# Binder interface review: a Micrococcales glyoxalase-family protein

The binder covers a surface of β-strands, two loops and the start of a helix on a glyoxalase/bleomycin resistance protein/dioxygenase from Micrococcales. The structures and outcomes described here all come from computation, and none has been measured.

Target sequence: MHVRVHRAFLPHLDPAASLALYRDVLGLEVREDVGSGSLRWLTFAPAAPSDEASGSGGAALVLGPPIASHGVTQAEHRTVRELMAKGVYATVSLATGDLAGAFARVEACDVVDLLQEPARRPFGGVDFAFLDPAGNVVRVVEAP

Starting binder: DEYLFEILQELTRFYEDAINNRELRKLYNQLVEAFEKYEEAEDEGEDNEEFEREFEEKMEEFERALEEYLEKRNQ

The binder has 75 residues in three helices. Helix 1 runs from the target's Ala68–His77 segment across to its Trp41 and Glu32, while helix 2 follows the target from Val34 to Leu39. All mutations are in the binder. Each trial is compared with the template, the best design up to that point.

## Around the target's Leu39 and Trp41

The Leu11→Ile variant is predicted to be less able to bind the target. In helix 1, Leu11 packs against the target's Leu39, which isoleucine only grazes. The two are equally hydrophobic, so branching nearer the backbone probably costs reach. Leucine stays.

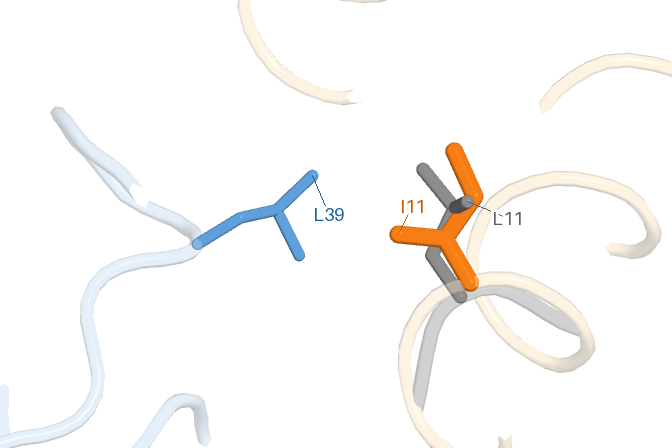
Leu11→Ile beside the target's Leu39, with the old side chain in gray, the new one in orange and target residues in blue. Here and below, any dashes link polar atoms that lie close in one sampled model; the text follows the consensus of the predictions, so the two can differ.

According to the structural model, Tyr28→Asn sharply decreases binding. This helix 2 tyrosine rests on the target's Val34 and Gly35 and hydrogen-bonds to its Trp41. The variant yields no reliable pose to inspect, but a short amide seems unlikely to do both jobs. The template is unchanged.

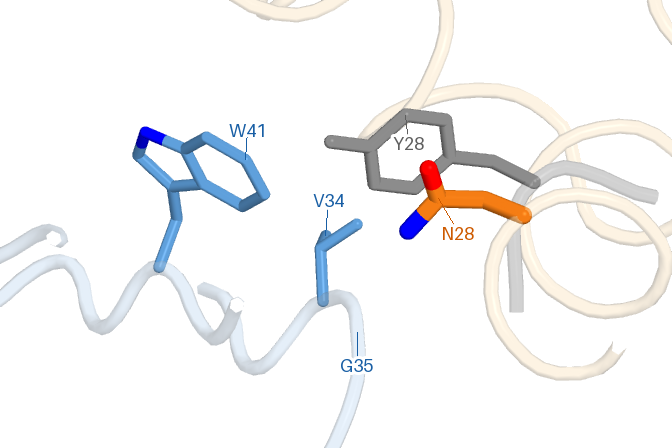
Tyr28→Asn with the target's Val34, Gly35 and Trp41.

## The strand surface and its borders

If Arg25→Lys is introduced, binding is predicted to improve. Both side chains lie against the target's Val34 from helix 2, but lysine also forms a salt bridge with its Glu32. As the charge is the same, the gain presumably comes from placing it better. This variant becomes the template.

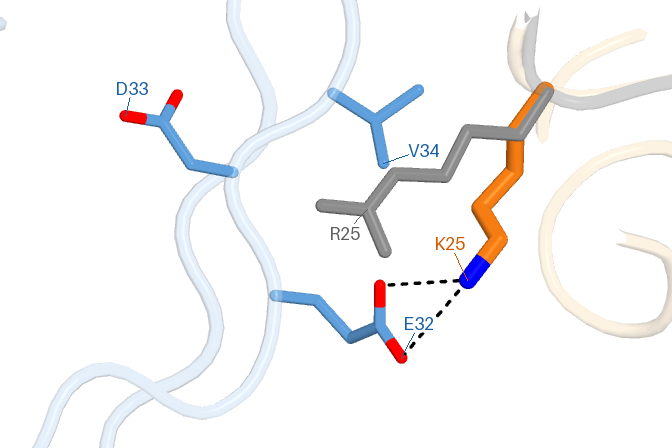
Arg25→Lys with the target's Glu32, Asp33 and Val34.

Tyr28→Phe is expected to weaken binding. The ring still packs on the target's Val34, Gly35 and Trp41, but without a hydroxyl it loses the hydrogen bond to Trp41. The binder's Leu8, Leu11 and Thr12 also lose packing, suggesting that this bond helps seat both helices. Tyrosine is retained.

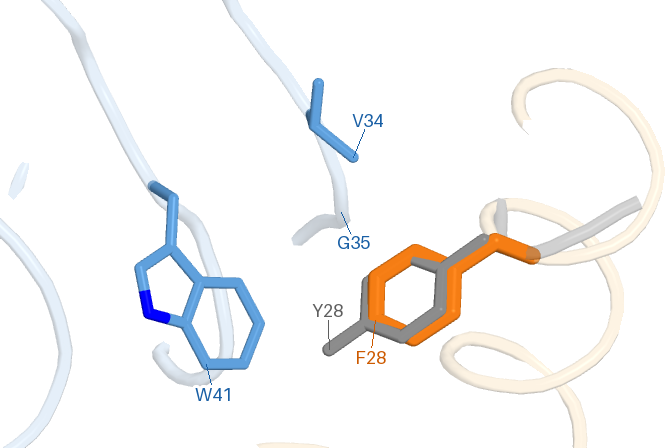
Tyr28→Phe with the target's Val34, Gly35 and Trp41.

The Thr12→Asn variant is predicted to bind less well. Either residue packs from helix 1 against the target's Trp41, so the contacts offer no clear explanation. Threonine stays.

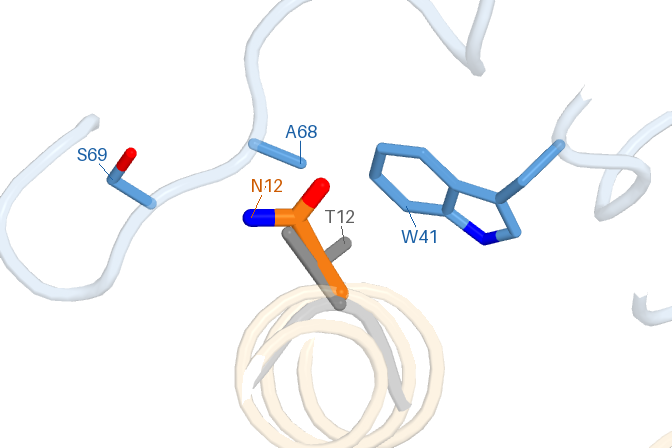
Thr12→Asn with the target's Trp41, Ala68 and Ser69.

In the model, Leu8→Ala + Glu61→Ala decreases binding. Leu8 in helix 1 spans the target's Leu39 and Ala68, whereas alanine merely brushes Leu39 and Ile67. The binder's Tyr28 also loses its hydrogen bond. Position 61, in helix 3, has no lasting target contact in either form. That points to the missing leucine, though this trial cannot separate the two mutations. Neither is kept.

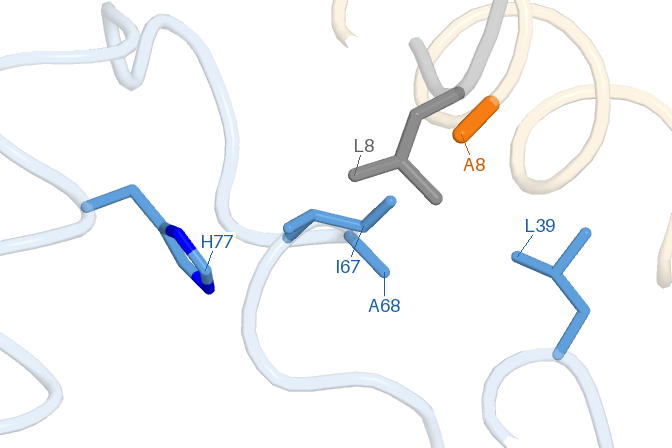
Leu8→Ala with the target's Leu39, Ile67, Ala68 and His77.

## The Ser36–Leu39 loop and its neighbors

If Asp1→Ser + Glu36→Leu is introduced, binding is predicted to strengthen. The binder's first residue just reaches the target's Gln74, before and after. In helix 2, Glu36 gives up hydrogen bonds to the target's Ser36 and Gly37 backbone, and leucine lies lightly along that loop as far as Leu39. The binder's Leu11 loosens its contact with that same Leu39.

The contacts do not account for the gain, and neither mutation can be credited alone. Both join Lys25 in the new template.

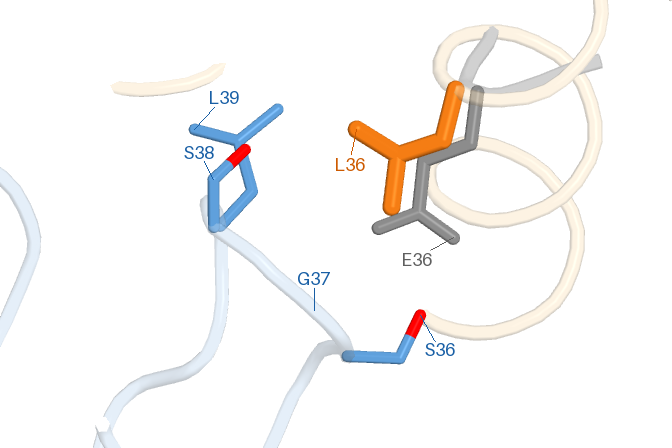
Glu36→Leu with the target's Ser36, Gly37, Ser38 and Leu39.

Glu33→Met + Phe35→Asn is expected to weaken binding greatly. In helix 2, position 33 loses a marginal contact with the target's Ser36, and asparagine scarcely meets the target's Leu39, where Phe35 packed. The binder's Gln9 also loses its hydrogen bonds to the target backbone. Putting a small polar group where a ring covered a leucine is the likelier cause, although the mutations are not separated. The template stands.

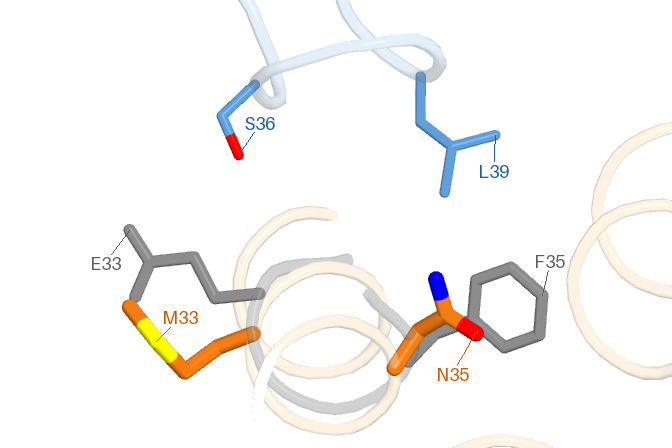
Glu33→Met + Phe35→Asn with the target's Ser36 and Leu39.

The Thr12→His + Arg22→Asp variant is predicted to bind about as well as the template. Histidine keeps the packing on the target's Trp41, adds its Pro65 and Ala68, and hydrogen-bonds to its Pro66 backbone. Position 22 in helix 2 makes no stable target contact either way. There appears to be room for a ring at position 12, but the extra contacts bring the pair no net gain, and it is not adopted.

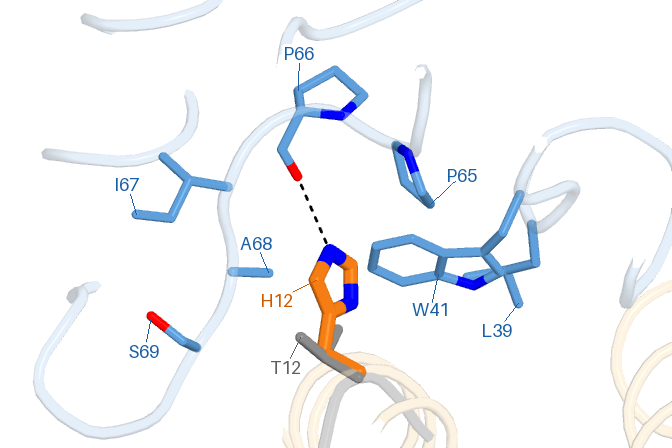
Thr12→His with the target's Leu39, Trp41 and Pro65–Ser69 stretch.

According to the model, Leu36→Met reduces binding. Methionine packs on the target's Leu39, in place of leucine's light contact along the Ser36–Leu39 loop. Closer packing does not explain a loss, though fixing a more flexible side chain in place may carry a cost. Leucine stays.

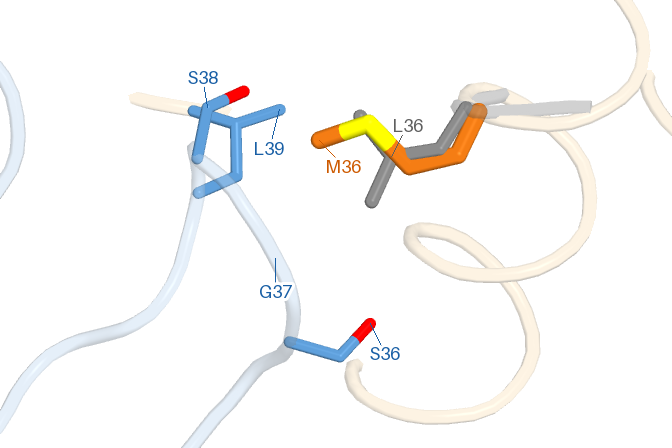
Leu36→Met with the target's Ser36, Gly37, Ser38 and Leu39.

If Phe35→Ile is introduced, predicted binding falls steeply. Isoleucine still packs on the target's Leu39, but the binder's Thr12, Tyr15 and Ile19 lose their respective contacts with the target's Trp41, Val34 and Glu32. Together with the asparagine variant, this suggests that the ring's size and shape help position helix 1, and that hydrophobicity alone is insufficient. Phenylalanine is retained.

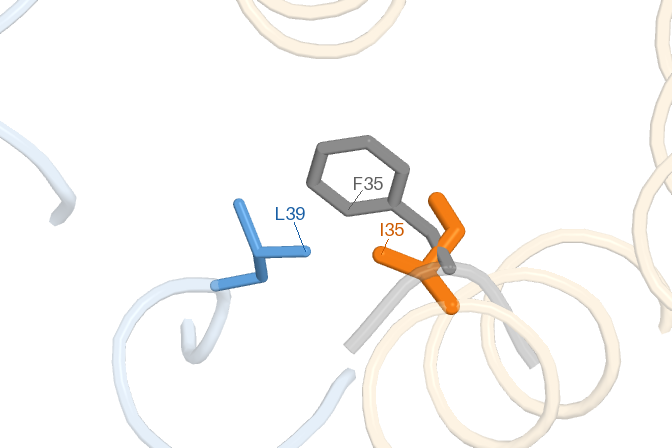
Phe35→Ile beside the target's Leu39.

## Along binder helix 1

Glu2→Ser + Phe5→Lys is expected to weaken binding severely. Phe5 nestles among the target's Ala68, Thr73, Gln74 and His77, while lysine only skims its Ile67. Position 2 loses a faint contact with the target's Gln74, and the binder's Tyr15 moves from the target's Val34 toward its Arg7, Thr43 and Val62. A flexible, charged chain probably cannot replace the ring as an anchor, though the serine may contribute. Both mutations are dropped.

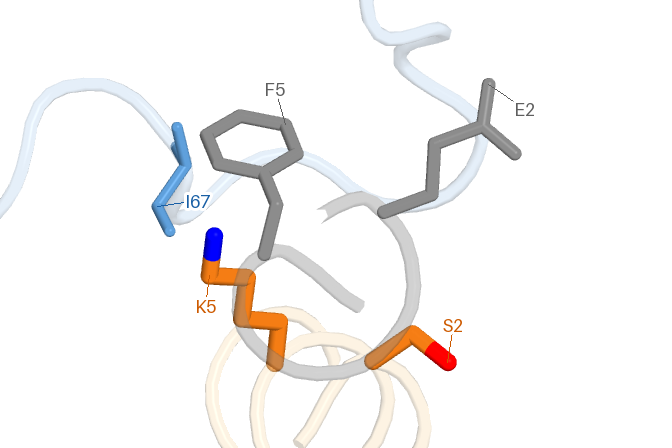
Glu2→Ser + Phe5→Lys near the target's Ile67, with the old binder laid onto the new pose.

The Gln9→Met + Glu10→Asp variant is predicted to be a weaker binder. Gln9 packs on the target's Ala68 and hydrogen-bonds to the backbone of its Ser69 and Val72. Methionine packs on Ala68 and His77 but cannot replace those bonds, and Asp10 loses glutamate's slight contact with the target's His70. The loop's exposed backbone plausibly prefers an amide partner, although the pair leaves the cause open. The template is unchanged.

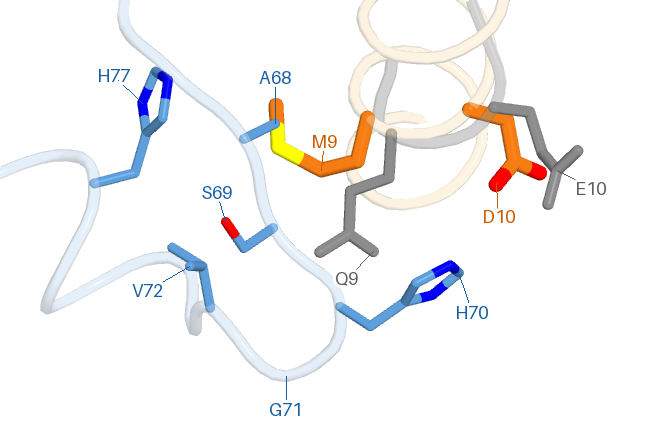
Gln9→Met + Glu10→Asp with the target's Ala68–Val72 stretch and His77.

In the structural model, Leu11→Glu greatly decreases binding. Leu11 now only grazes the target's Leu39, yet with glutamate that contact disappears and the pose shifts. The binder's Phe5 leaves the target's Thr73 and Gln74, and its Leu8 leaves Ala68. Given the isoleucine result, leucine's shape and nonpolar character both seem to matter, perhaps by supporting neighboring side chains. It stays.

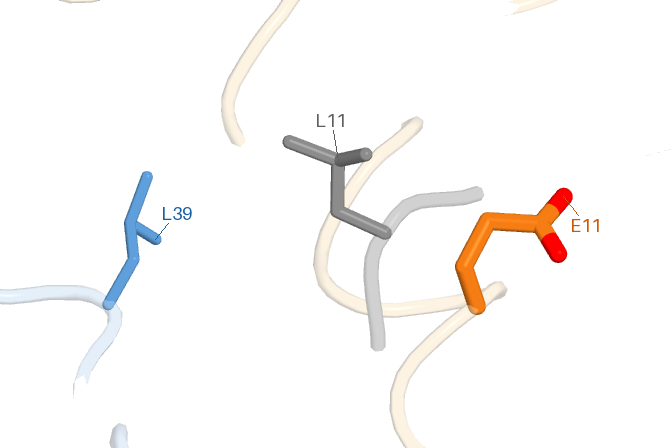
Leu11→Glu beside the target's Leu39.

If Leu8→Ala is introduced alone, binding is predicted to weaken. Packing on the target's Leu39 and Ala68 again dwindles to light contact with Leu39 and Ile67, and the binder's Tyr28 again loses its bond to the target's Trp41. The earlier loss therefore needs no contribution from Glu61→Ala. Leucine's bulk apparently bridges the two target loops, and it is kept.

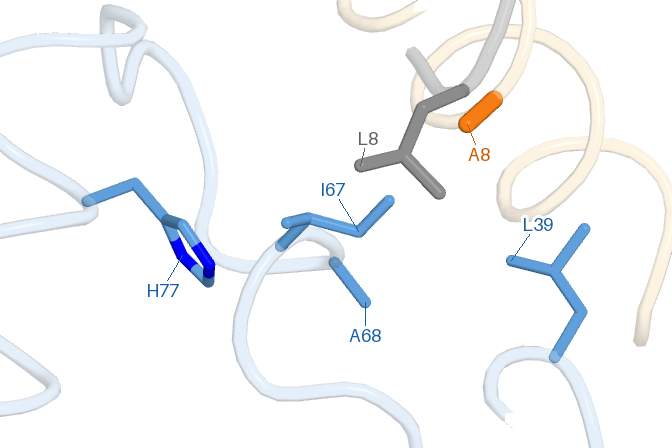
Leu8→Ala with the target's Leu39, Ile67, Ala68 and His77.

## Binder helix 2 beside the target's Val34

Lys25→Phe is expected to weaken binding substantially. Lysine pairs with the target's Glu32 and packs on its Val34, while the variant has no dependable pose. Unlike lysine or arginine, a rigid, neutral ring offers the nearby carboxylate no opposite charge, which may explain the loss. Lysine stays.

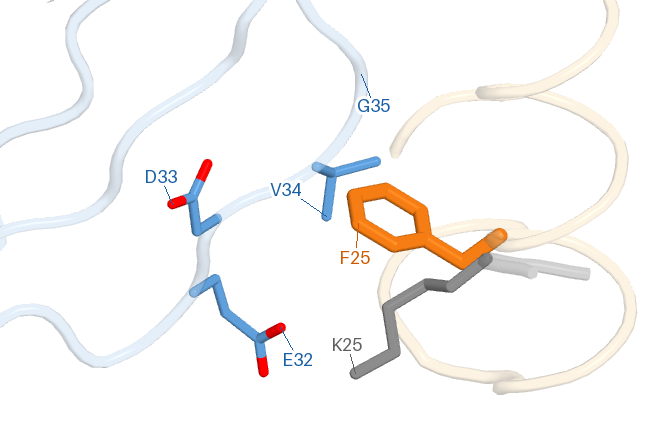
Lys25→Phe with the target's Glu32, Asp33, Val34 and Gly35, the variant being laid onto the earlier design's pose.

The Tyr28→Thr + Leu36→Ser variant is predicted to be far less able to bind. Threonine keeps contact with the target's Val34 but loses the Gly35 packing and the Trp41 hydrogen bond, and serine makes no steady contact with the target loop. The binder's Thr12 and Tyr15 also lose packing. Either mutation could contribute, but the result fits the earlier signs that position 28 needs both ring and hydroxyl. Neither is carried forward.

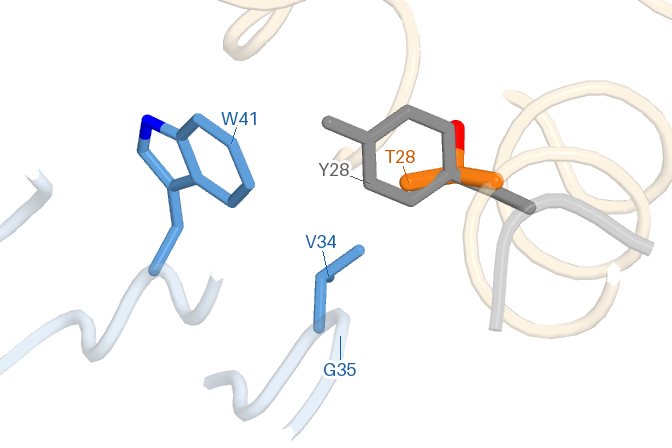
Tyr28→Thr with the target's Val34, Gly35 and Trp41.

## The complete interface

The best design carries Asp1→Ser + Arg25→Lys + Glu36→Leu. It is predicted to bind far better than the starting design, with a confidently modelled interface.

Final binder: SEYLFEILQELTRFYEDAINNRELKKLYNQLVEAFLKYEEAEDEGEDNEEFEREFEEKMEEFERALEEYLEKRNQ

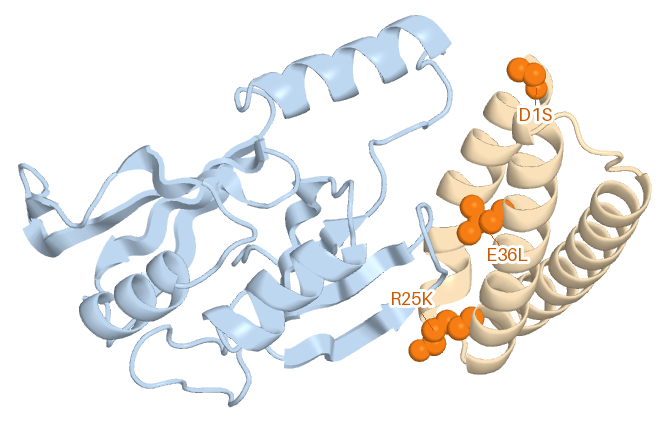
The final complex, with the target in pale blue, the binder in pale orange and side chains that differ from the start as orange spheres.

The predictions favor well-shaped hydrophobic cover for the target's Leu39 and Ala68: phenylalanine at binder position 35, leucine at 8 and a supporting leucine at 11. Paired mutations also point to an aromatic ring at 5, against the target's Thr73, Gln74 and His77, and a glutamine at 9 for the loop backbone.

On the strand side, the model prefers Tyr28, with its ring on the target's Val34 and Gly35 and its hydroxyl at Trp41, and Lys25 opposite the target's Glu32. Binder position 12 appears to accept threonine or histidine more readily than asparagine. Leucine is preferred to methionine at 36, though its advantage over glutamate is seen only alongside Ser1. The binder's Tyr15, Ile19, Asn29 and Val32 also contact the target but remain untested.

The predictions argue against shrinking the large interface side chains, charging positions 5 or 11, or putting a neutral ring at 25. They also caution against trusting similar chemistry or added contacts, since neither reliably improves modelled binding on this surface.